Reading a nanobody interface on a polyketide cyclase/dehydrase

The surface covered by the starting nanobody is mostly one face of the C-terminal helix of a polyketide cyclase/dehydrase from Hyphomicrobiales, together with neighbouring loops. All structures and binding outcomes here come from computation, and none has been tested by experiment.

Target: MTTIVETTRIAERPDALWHEIGRFGAVGEWHPLLDKVESEGEREGCRRTAEAKDGSRQTERLFETDAEQHFYRYGIESTTMPVRDYVAEFKVQDNHDGTSTVVWLAEFQPEADEPKATEAIRDFLRTGLNNLAAVHGK

Starting nanobody: EVQLVESGGGLVQAGGSLRLFCAASGFTFGNTQAAWLRQAPGKRREWVALIISSGTTYYADSVKDRFTISRDNAKNTVSLQMNSLKPEDTAIYFCARQTPDGELLWGQGTQVTVSS

Computed backbone of the complex, before any changes:
């Protein structure tokens, strides 16, 4: 079991930031490595299908969403990556000073070439968070 | 003290080229991620080009095939070659670099103005 946690600080209030990025289907609107993201909806049990610029694809199911605590949890149903049992959490934390910390956690079992799979996933999470920080920076 | 300084901006005619540079002092970034973003008047800052730790590069659709991001670890610099410039490329261009600790640092920006 490999666990990756990436974080970034963003100069926006948590509720304002969550409104912009907290929908399950919104990840394609802000993540620079995604070409197309389609979602069945925003309810628990809904799926999103993501296609990345490198040609990889995955279908993910929303397990839990909480608009009051500003998080959602999801897992992969199918992926072109060499991993299995992939689960993740996306959360906007309140820093209590008008700013937020975005936390993106992933856990998975690499099937082969563990360092490459782990590094690719870390780069994916970090790239998304870096872009959020960059777009919302002053 | 760590600083990022963008340079190479200026006024250029449509169809022209510019090369932007992002120089770091006070810290060596290595193979960490680097990006160029831009902010046009009255618009939100937008991502333009990205180079990740592996050296793979990505571009926004609006600049693909016209812009090239490069990283020179020996000089601790990142650059953006901008070709076939259009008036809609007019913006302040910002360099962002990830430190080895995972922190994202920013430059002050350099103005690019493309006249029609």
């Amino acid at each position: 079991m490999t666990t990756i946690v990436e974080t970034t600080r963003i100069a926006e209030r948590p509720d304002a930031l969550w409104h912009e990025i907290g929908r399950f289907g919104a990840v394609g609107e802000w993540h620079p490595l995604l070409d197309k993201v389609e979602s069945e909806g925003e309810r628990e049990g809904c799926r999103r299908t993501a296609e990345a610029k490198d040609g990889s694809r995955q279908t993910e199911r929303l397990f839990e969403t909480d608009a009051e605590q500003h998080f959602y949890r999801y897992g992969i149903e199918s992926t072109t990556m060499p991993v299995r049992d992939y689960v993740a959490e996306f959360k906007v934390q309140d820093n209590h000073d008008g700013t937020s910390t975005v936390v993106w956690l992933a856990e998975f079992q690499p099937e082969a070439d563990e360092p490459k799979a782990t590094e690719a996933i870390r780069d994916f999470l970090r790239t998304g968070l870096n872009n959020l920080a960059a777009v919302h920076g002053k | 003290e760590v600083q990022l300084v963008e340079s190479g901006g200026g006024l250029v005619q449509a169809g022209g080229s510019l090369r932007l540079f992002c120089a770091a002092s006070g810290f060596t970034f290595g193979n960490t991620q680097a990006a160029w973003l831009r902010q046009a008047p009255g618009k939100r800052r937008e991502w333009v080009a990205l180079i990740i730790s592996s050296g793979t590069t990505y571009y926004a659709d609006s600049v693909k095939d016209r812009f090239t991001i490069s990283r020179d670890n020996a000089k601790n610099t990142v650059s953006l070659q901008m070709n076939s410039l259009k008036p809609e490329d007019t913006a302040i261009y910002f360099c962002a670099r990830q430190t080895p600790d995972g922190e994202l640092l920013w430059g002050q920006g350099t103005q690019v103005t493309v006249s029609s």

Residues are numbered sequentially along each chain, not by an antibody scheme. Each mutant is built on the running best and compared with it.

Mutant 1. With Gln33Asn, Leu50Met and Ile52His together, predicted binding is far weaker. The binder's Gln33, in CDR1, originally hydrogen-bonds to target Thr127, Asn130 and the Asp123 backbone. In CDR2, Leu50 rests on Thr127 and Ile52 grazes the same helix. The mutant cannot be placed reliably, and no single substitution can be blamed.

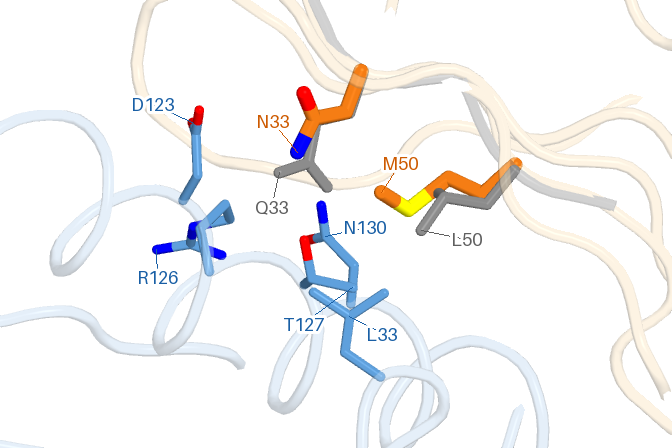
Gln33Asn and Leu50Met overlaid on the earlier pose near target Thr127 and Asn130, with old side chains gray, new ones orange and target residues blue. Here and below, any dashes link polar atoms that lie close in one sampled model; only those that persist from model to model count as bonds in the text.

Mutant 2. The CDR2 combination Leu50Gln, Ser53Asn and Tyr59His also ranks far worse, with no dependable binding geometry. It alters a nonpolar contact with target Thr127, hydrogen bonds to Glu119 and Asp123, and a marginal contact with Lys53, respectively. Their effects cannot be separated.

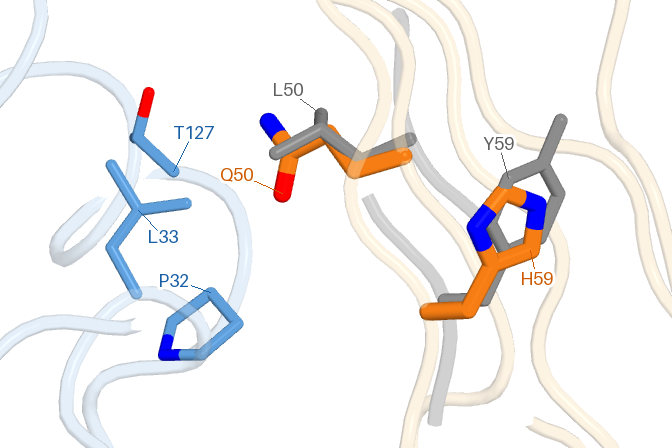
Leu50Gln and Tyr59His, with target Pro32, Leu33 and Thr127.

Mutant 3. Gln33Glu is predicted to strengthen binding and becomes the running best. Glutamate keeps the hydrogen bonds to target Thr127 and Asn130 but loses the one to the Asp123 backbone. Elsewhere, binder Trp47 gains contact with Asn131, while Leu50 leaves Thr127 and Ser53 loses its bond to Asp123. A carboxylate of the same length may accept hydrogen bonds more strongly, though the contacts do not settle this.

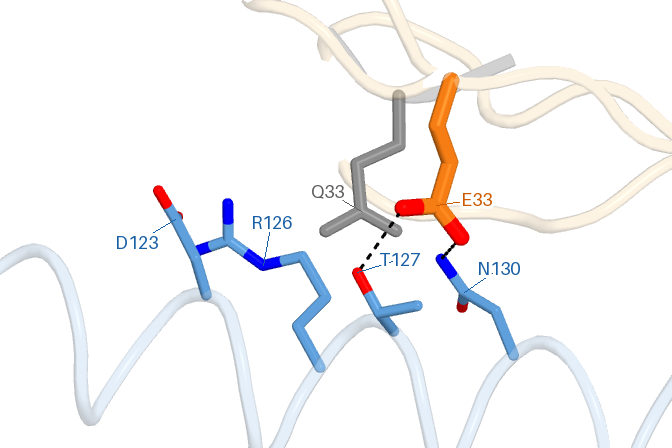
Gln33Glu, with target Asp123, Arg126, Thr127 and Asn130.

Mutant 4. Pro100Asp, in CDR3, is predicted to be neutral and is not kept. Neither side chain makes lasting contact with the target, which probably explains the indifference.

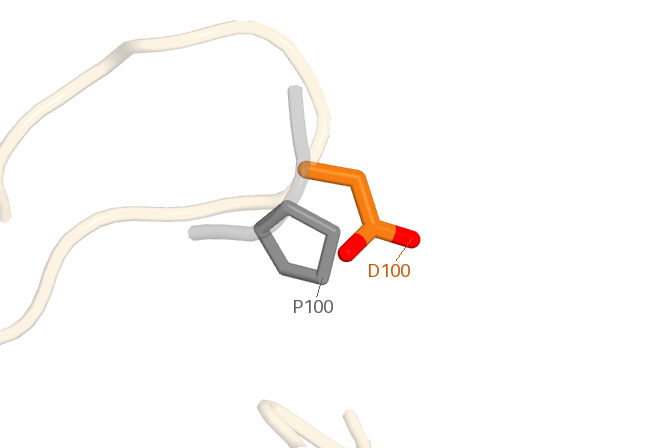
Pro100Asp, with no target residue close enough to draw.

Mutant 5. Glu33Asn sends computed binding sharply down, leaving the pose uncertain. Asparagine is neutral and one carbon shorter. Since neutral glutamine is tolerated, the likelier problem is reaching target Thr127 and Asn130.

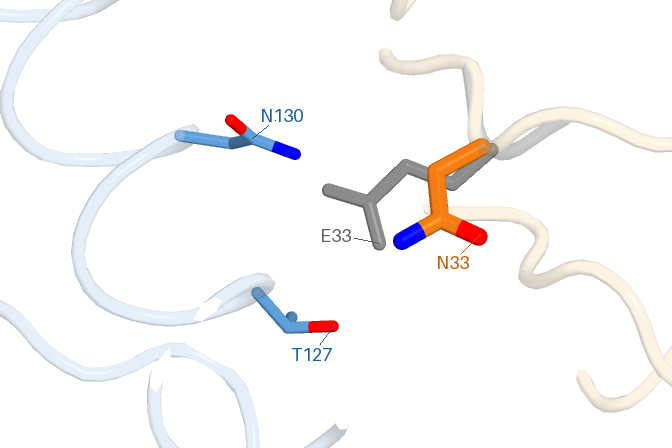
Glu33Asn overlaid on the earlier pose, with target Thr127 and Asn130.

Mutant 6. Leu50Tyr is predicted to be strongly deleterious, and no reliable complex emerges. In the running best, this leucine lies against target Pro32. A large aromatic ring may not fit between that loop and the helix.

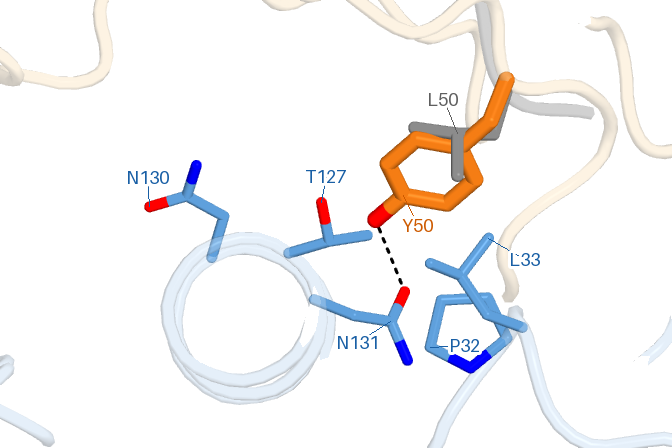
Leu50Tyr among target Pro32, Leu33, Thr127, Asn130 and Asn131.

Mutant 7. Glu33Asp ranks far worse, without a settled pose. Aspartate preserves the charge but shortens the side chain that bonds to target Thr127 and Asn130. Together with the asparagine result, this suggests that length matters more than charge.

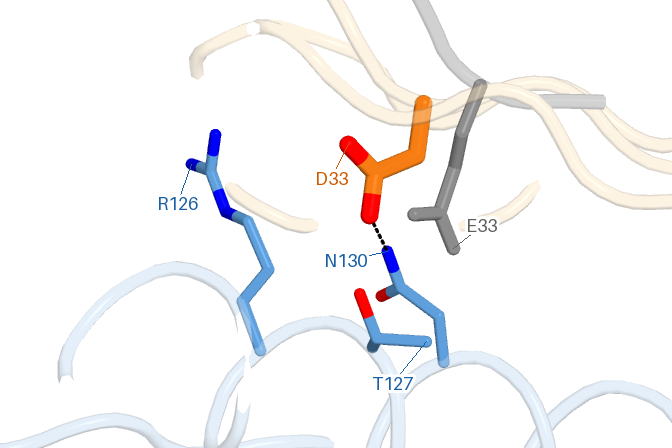
Glu33Asp, with target Arg126, Thr127 and Asn130.

Mutant 8. Combining Leu50Pro, Tyr58Ile and Leu104Ile makes predicted binding much weaker and the placement unreliable. Beforehand, Leu50 touches target Pro32, Tyr58 in CDR2 covers Leu33 and Lys53, and Leu104 in CDR3 lies on Asn130, Ala133 and Ala134. Proline could distort the binder's strand, but this mutant isolates no cause.

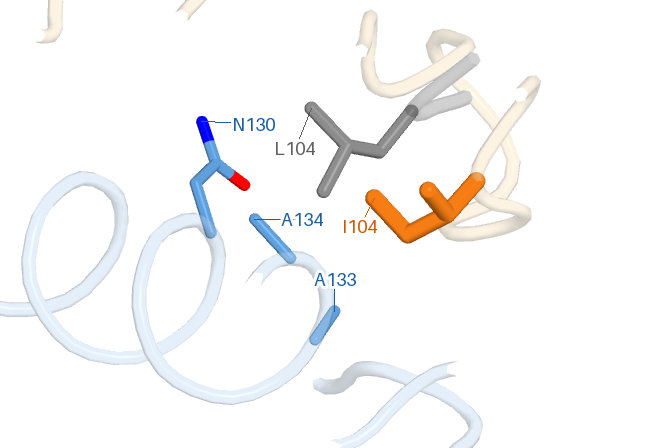
Leu104Ile, with target Asn130, Ala133 and Ala134.

Mutant 9. Gln98Arg, Glu103Trp and Leu104Ile, all in CDR3, raise computed binding and are carried forward together. Gln98 touched target Arg126 and bonded to Asn130. Arginine keeps the Asn130 bond and reaches the target's first strand, bonding to Thr8 and the Thr7 backbone. Glu103 had no stable partner, whereas tryptophan lies across Arg9, Ile10, Ala11 and Thr99. Ile104 retains leucine's contacts, and binder Gly102 now pairs backbone to backbone with target Arg9. The wider footprint plausibly explains the gain, although no one substitution can be credited.

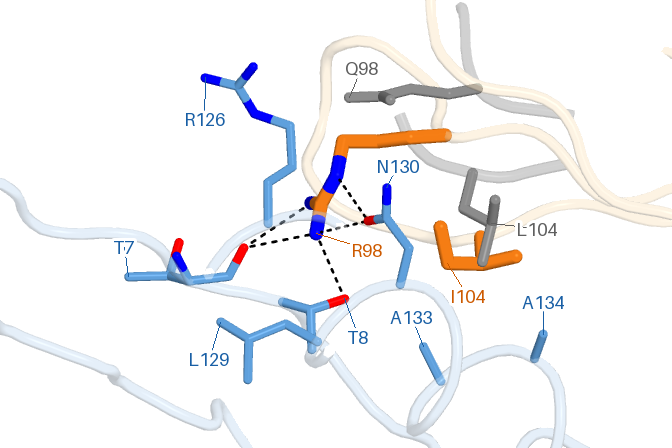
Gln98Arg and Leu104Ile, with target Thr7, Thr8, Asn130, Ala133 and Ala134.

Mutant 10. Ile52Ser is predicted to weaken binding greatly, and the pose becomes doubtful. Isoleucine only brushes target Thr127, so direct contacts do not explain the loss. Its bulk may support the shape of CDR2.

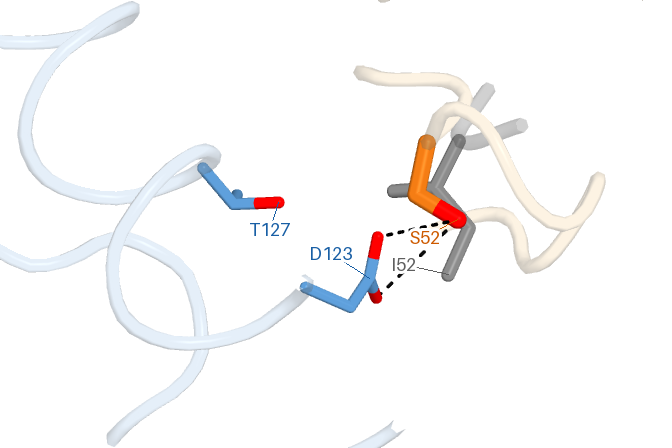
Ile52Ser, with target Asp123 and Thr127.

Mutant 11. Under Arg98Ile, computed binding drops steeply and no convincing pose remains. Arginine bridges the target's strand and helix through hydrogen bonds to Thr7, Thr8 and Asn130. An isoleucine side chain can make none of these, while even the original glutamine bonded to Asn130.

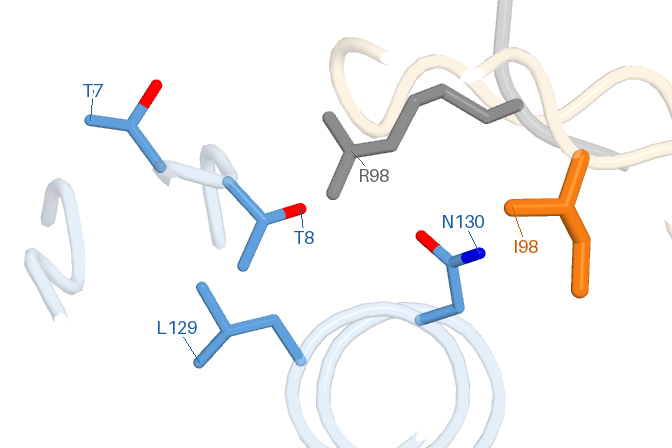
Arg98Ile, with target Thr7, Thr8, Leu129 and Asn130.

Mutant 12. Tyr58Lys ranks far worse and cannot be positioned with confidence. It removes the ring lying on target Leu33 and Lys53, and may also bring two positive charges together.

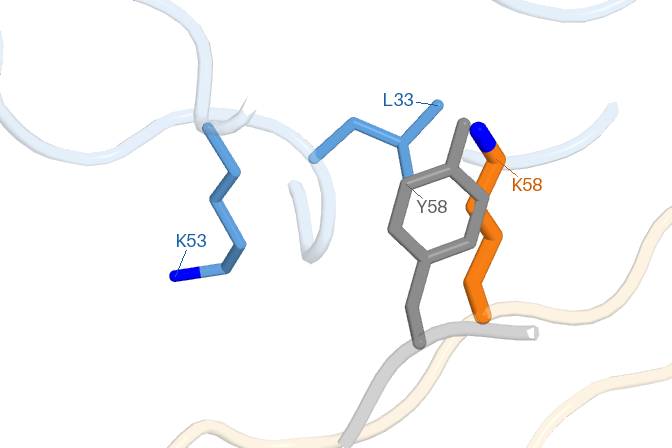
Tyr58Lys, with target Leu33 and Lys53.

Mutant 13. For Leu50Asn, predicted binding is much weaker, with no clear pose. Leucine by now touches both target Pro32 and Thr127. Asparagine has a similar shape, so burying a polar amide there is the probable cost.

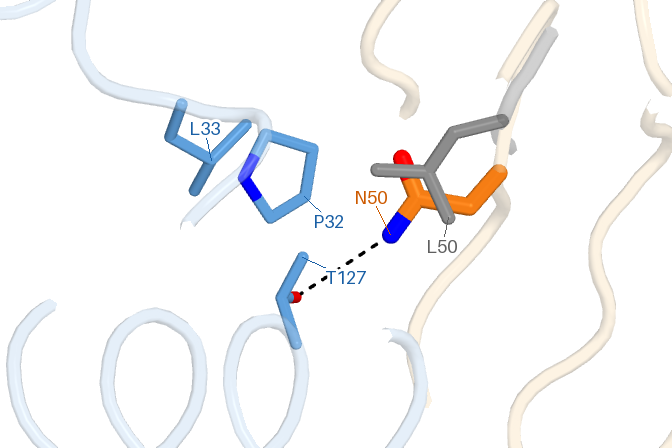
Leu50Asn, with target Pro32, Leu33 and Thr127.

Mutant 14. Tyr58Leu is predicted to be highly deleterious, again without a trustworthy complex. Leucine adds no charge, so repulsion cannot be the general explanation at this position. Target Leu33 and Lys53 appear to need tyrosine's broad ring, or perhaps its hydroxyl.

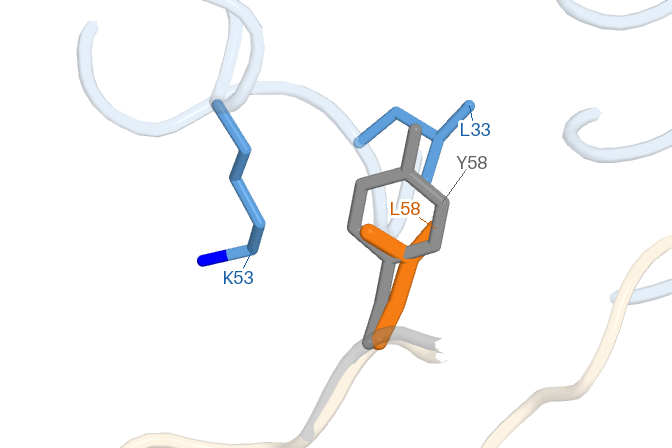
Tyr58Leu overlaid on the earlier pose, with target Leu33 and Lys53.

Mutant 15. Tyr59Leu, Asp101Tyr and Gly102Leu together rank far worse, leaving the geometry unresolved. Tyr59 and Asp101 only skim target Lys53 and Arg9, respectively, whereas Gly102 makes the backbone hydrogen bond with Arg9. A side chain there might obstruct the pairing, but the substitution is not tested alone.

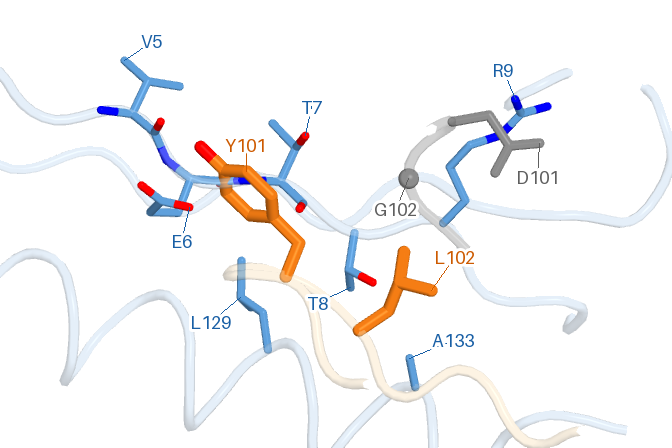
Asp101Tyr and Gly102Leu overlaid on the earlier pose, along target Val5 to Arg9.

Mutant 16. Computed binding falls a long way with Ile104Ser, and the pose is no longer credible. Isoleucine covers target Asn130, Ala133 and Ala134. Small, polar serine would probably leave that largely nonpolar patch unfilled.

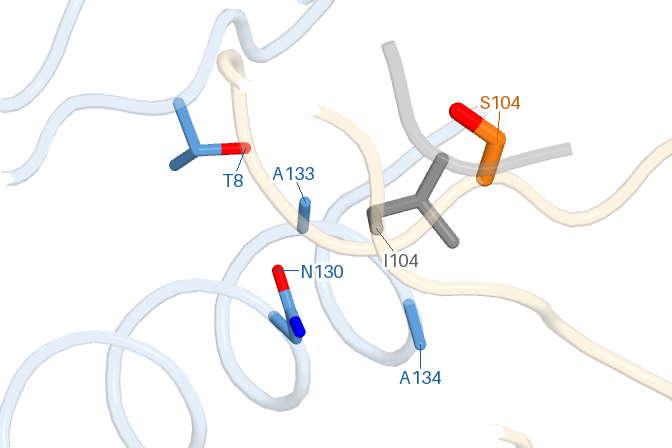
Ile104Ser overlaid on the earlier pose, with target Asn130, Ala133 and Ala134.

Mutant 17. Leu50Ile is predicted to be beneficial and becomes the running best. Both isomers touch target Pro32 and Thr127. Elsewhere, binder Glu33 loses some packing against Asn130, and Arg98 sits near the like-charged target Arg126. Those changes do not explain the gain, though branching closer to the backbone may give a snugger fit.

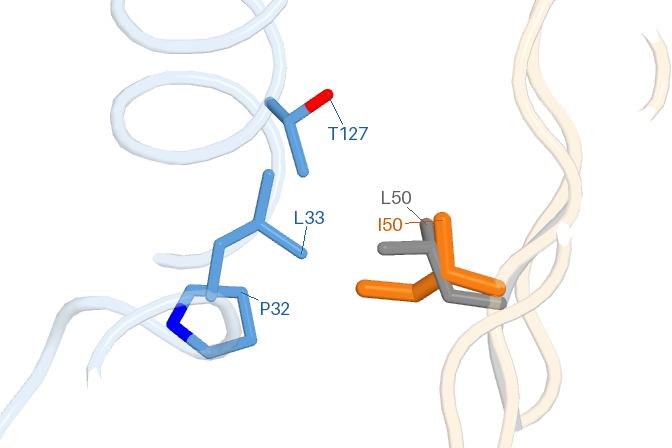
Leu50Ile, with target Pro32, Leu33 and Thr127.

Mutant 18. Ile104Glu is predicted to weaken binding severely, yielding no reliable placement. It puts a carboxylate where isoleucine meets target Ala133 and Ala134, whose methyl groups cannot compensate for burying a charge.

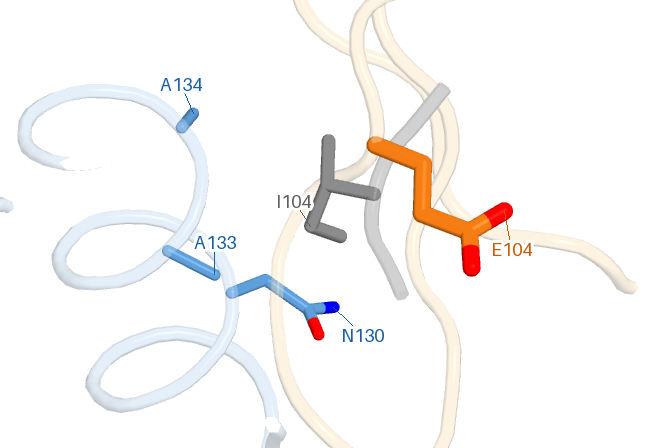
Ile104Glu overlaid on the earlier pose, with target Asn130, Ala133 and Ala134.

The best design overall is mutant 17, carrying Gln33Glu, Leu50Ile, Gln98Arg, Glu103Trp and Leu104Ile. It ranks far better than the start, and its interface is modelled with confidence.

Final nanobody: EVQLVESGGGLVQAGGSLRLFCAASGFTFGNTEAAWLRQAPGKRREWVAIIISSGTTYYADSVKDRFTISRDNAKNTVSLQMNSLKPEDTAIYFCARRTPDGWILWGQGTQVTVSS

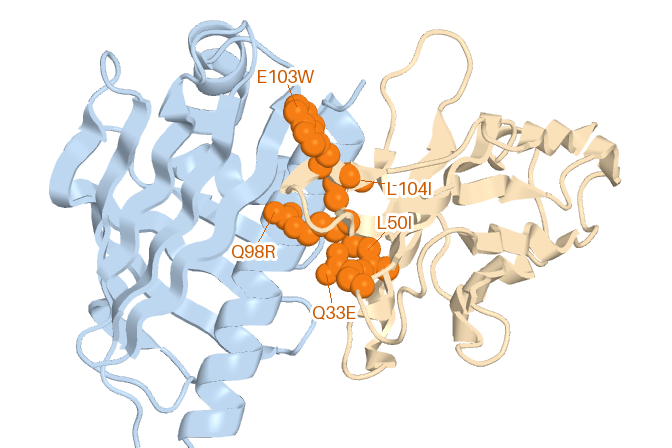
The final complex, with the target pale blue, the binder pale orange and side chains that differ from the start as orange spheres.

On the target's helix, the predictions favor a long hydrogen-bonding side chain at binder position 33, preferably glutamate, to reach Thr127 and Asn130. They favor branched hydrocarbon on either side: isoleucine at 50 against target Pro32 and Thr127, and isoleucine or leucine at 104 over Ala133 and Ala134. Binder Ile52 is worth retaining, as is Tyr58 against target Leu33 and Lys53.

At the target's first strand, the favored arrangement combines binder Arg98, which also bonds to target Asn130, with Gly102 for backbone pairing and Trp103 for a broad contact surface. The framework contributes too, although it is never varied: binder Leu37, Arg45 and Trp106 surround target Ala134, Trp47 meets Pro32, and Arg44 and Asp61 form salt bridges with Glu20 and Lys53.

The predictions argue against shortening position 33, placing an amide or a bulky ring at 50, shrinking 52, giving up the ring at 58, removing hydrogen bonding at 98, or making 104 polar or charged.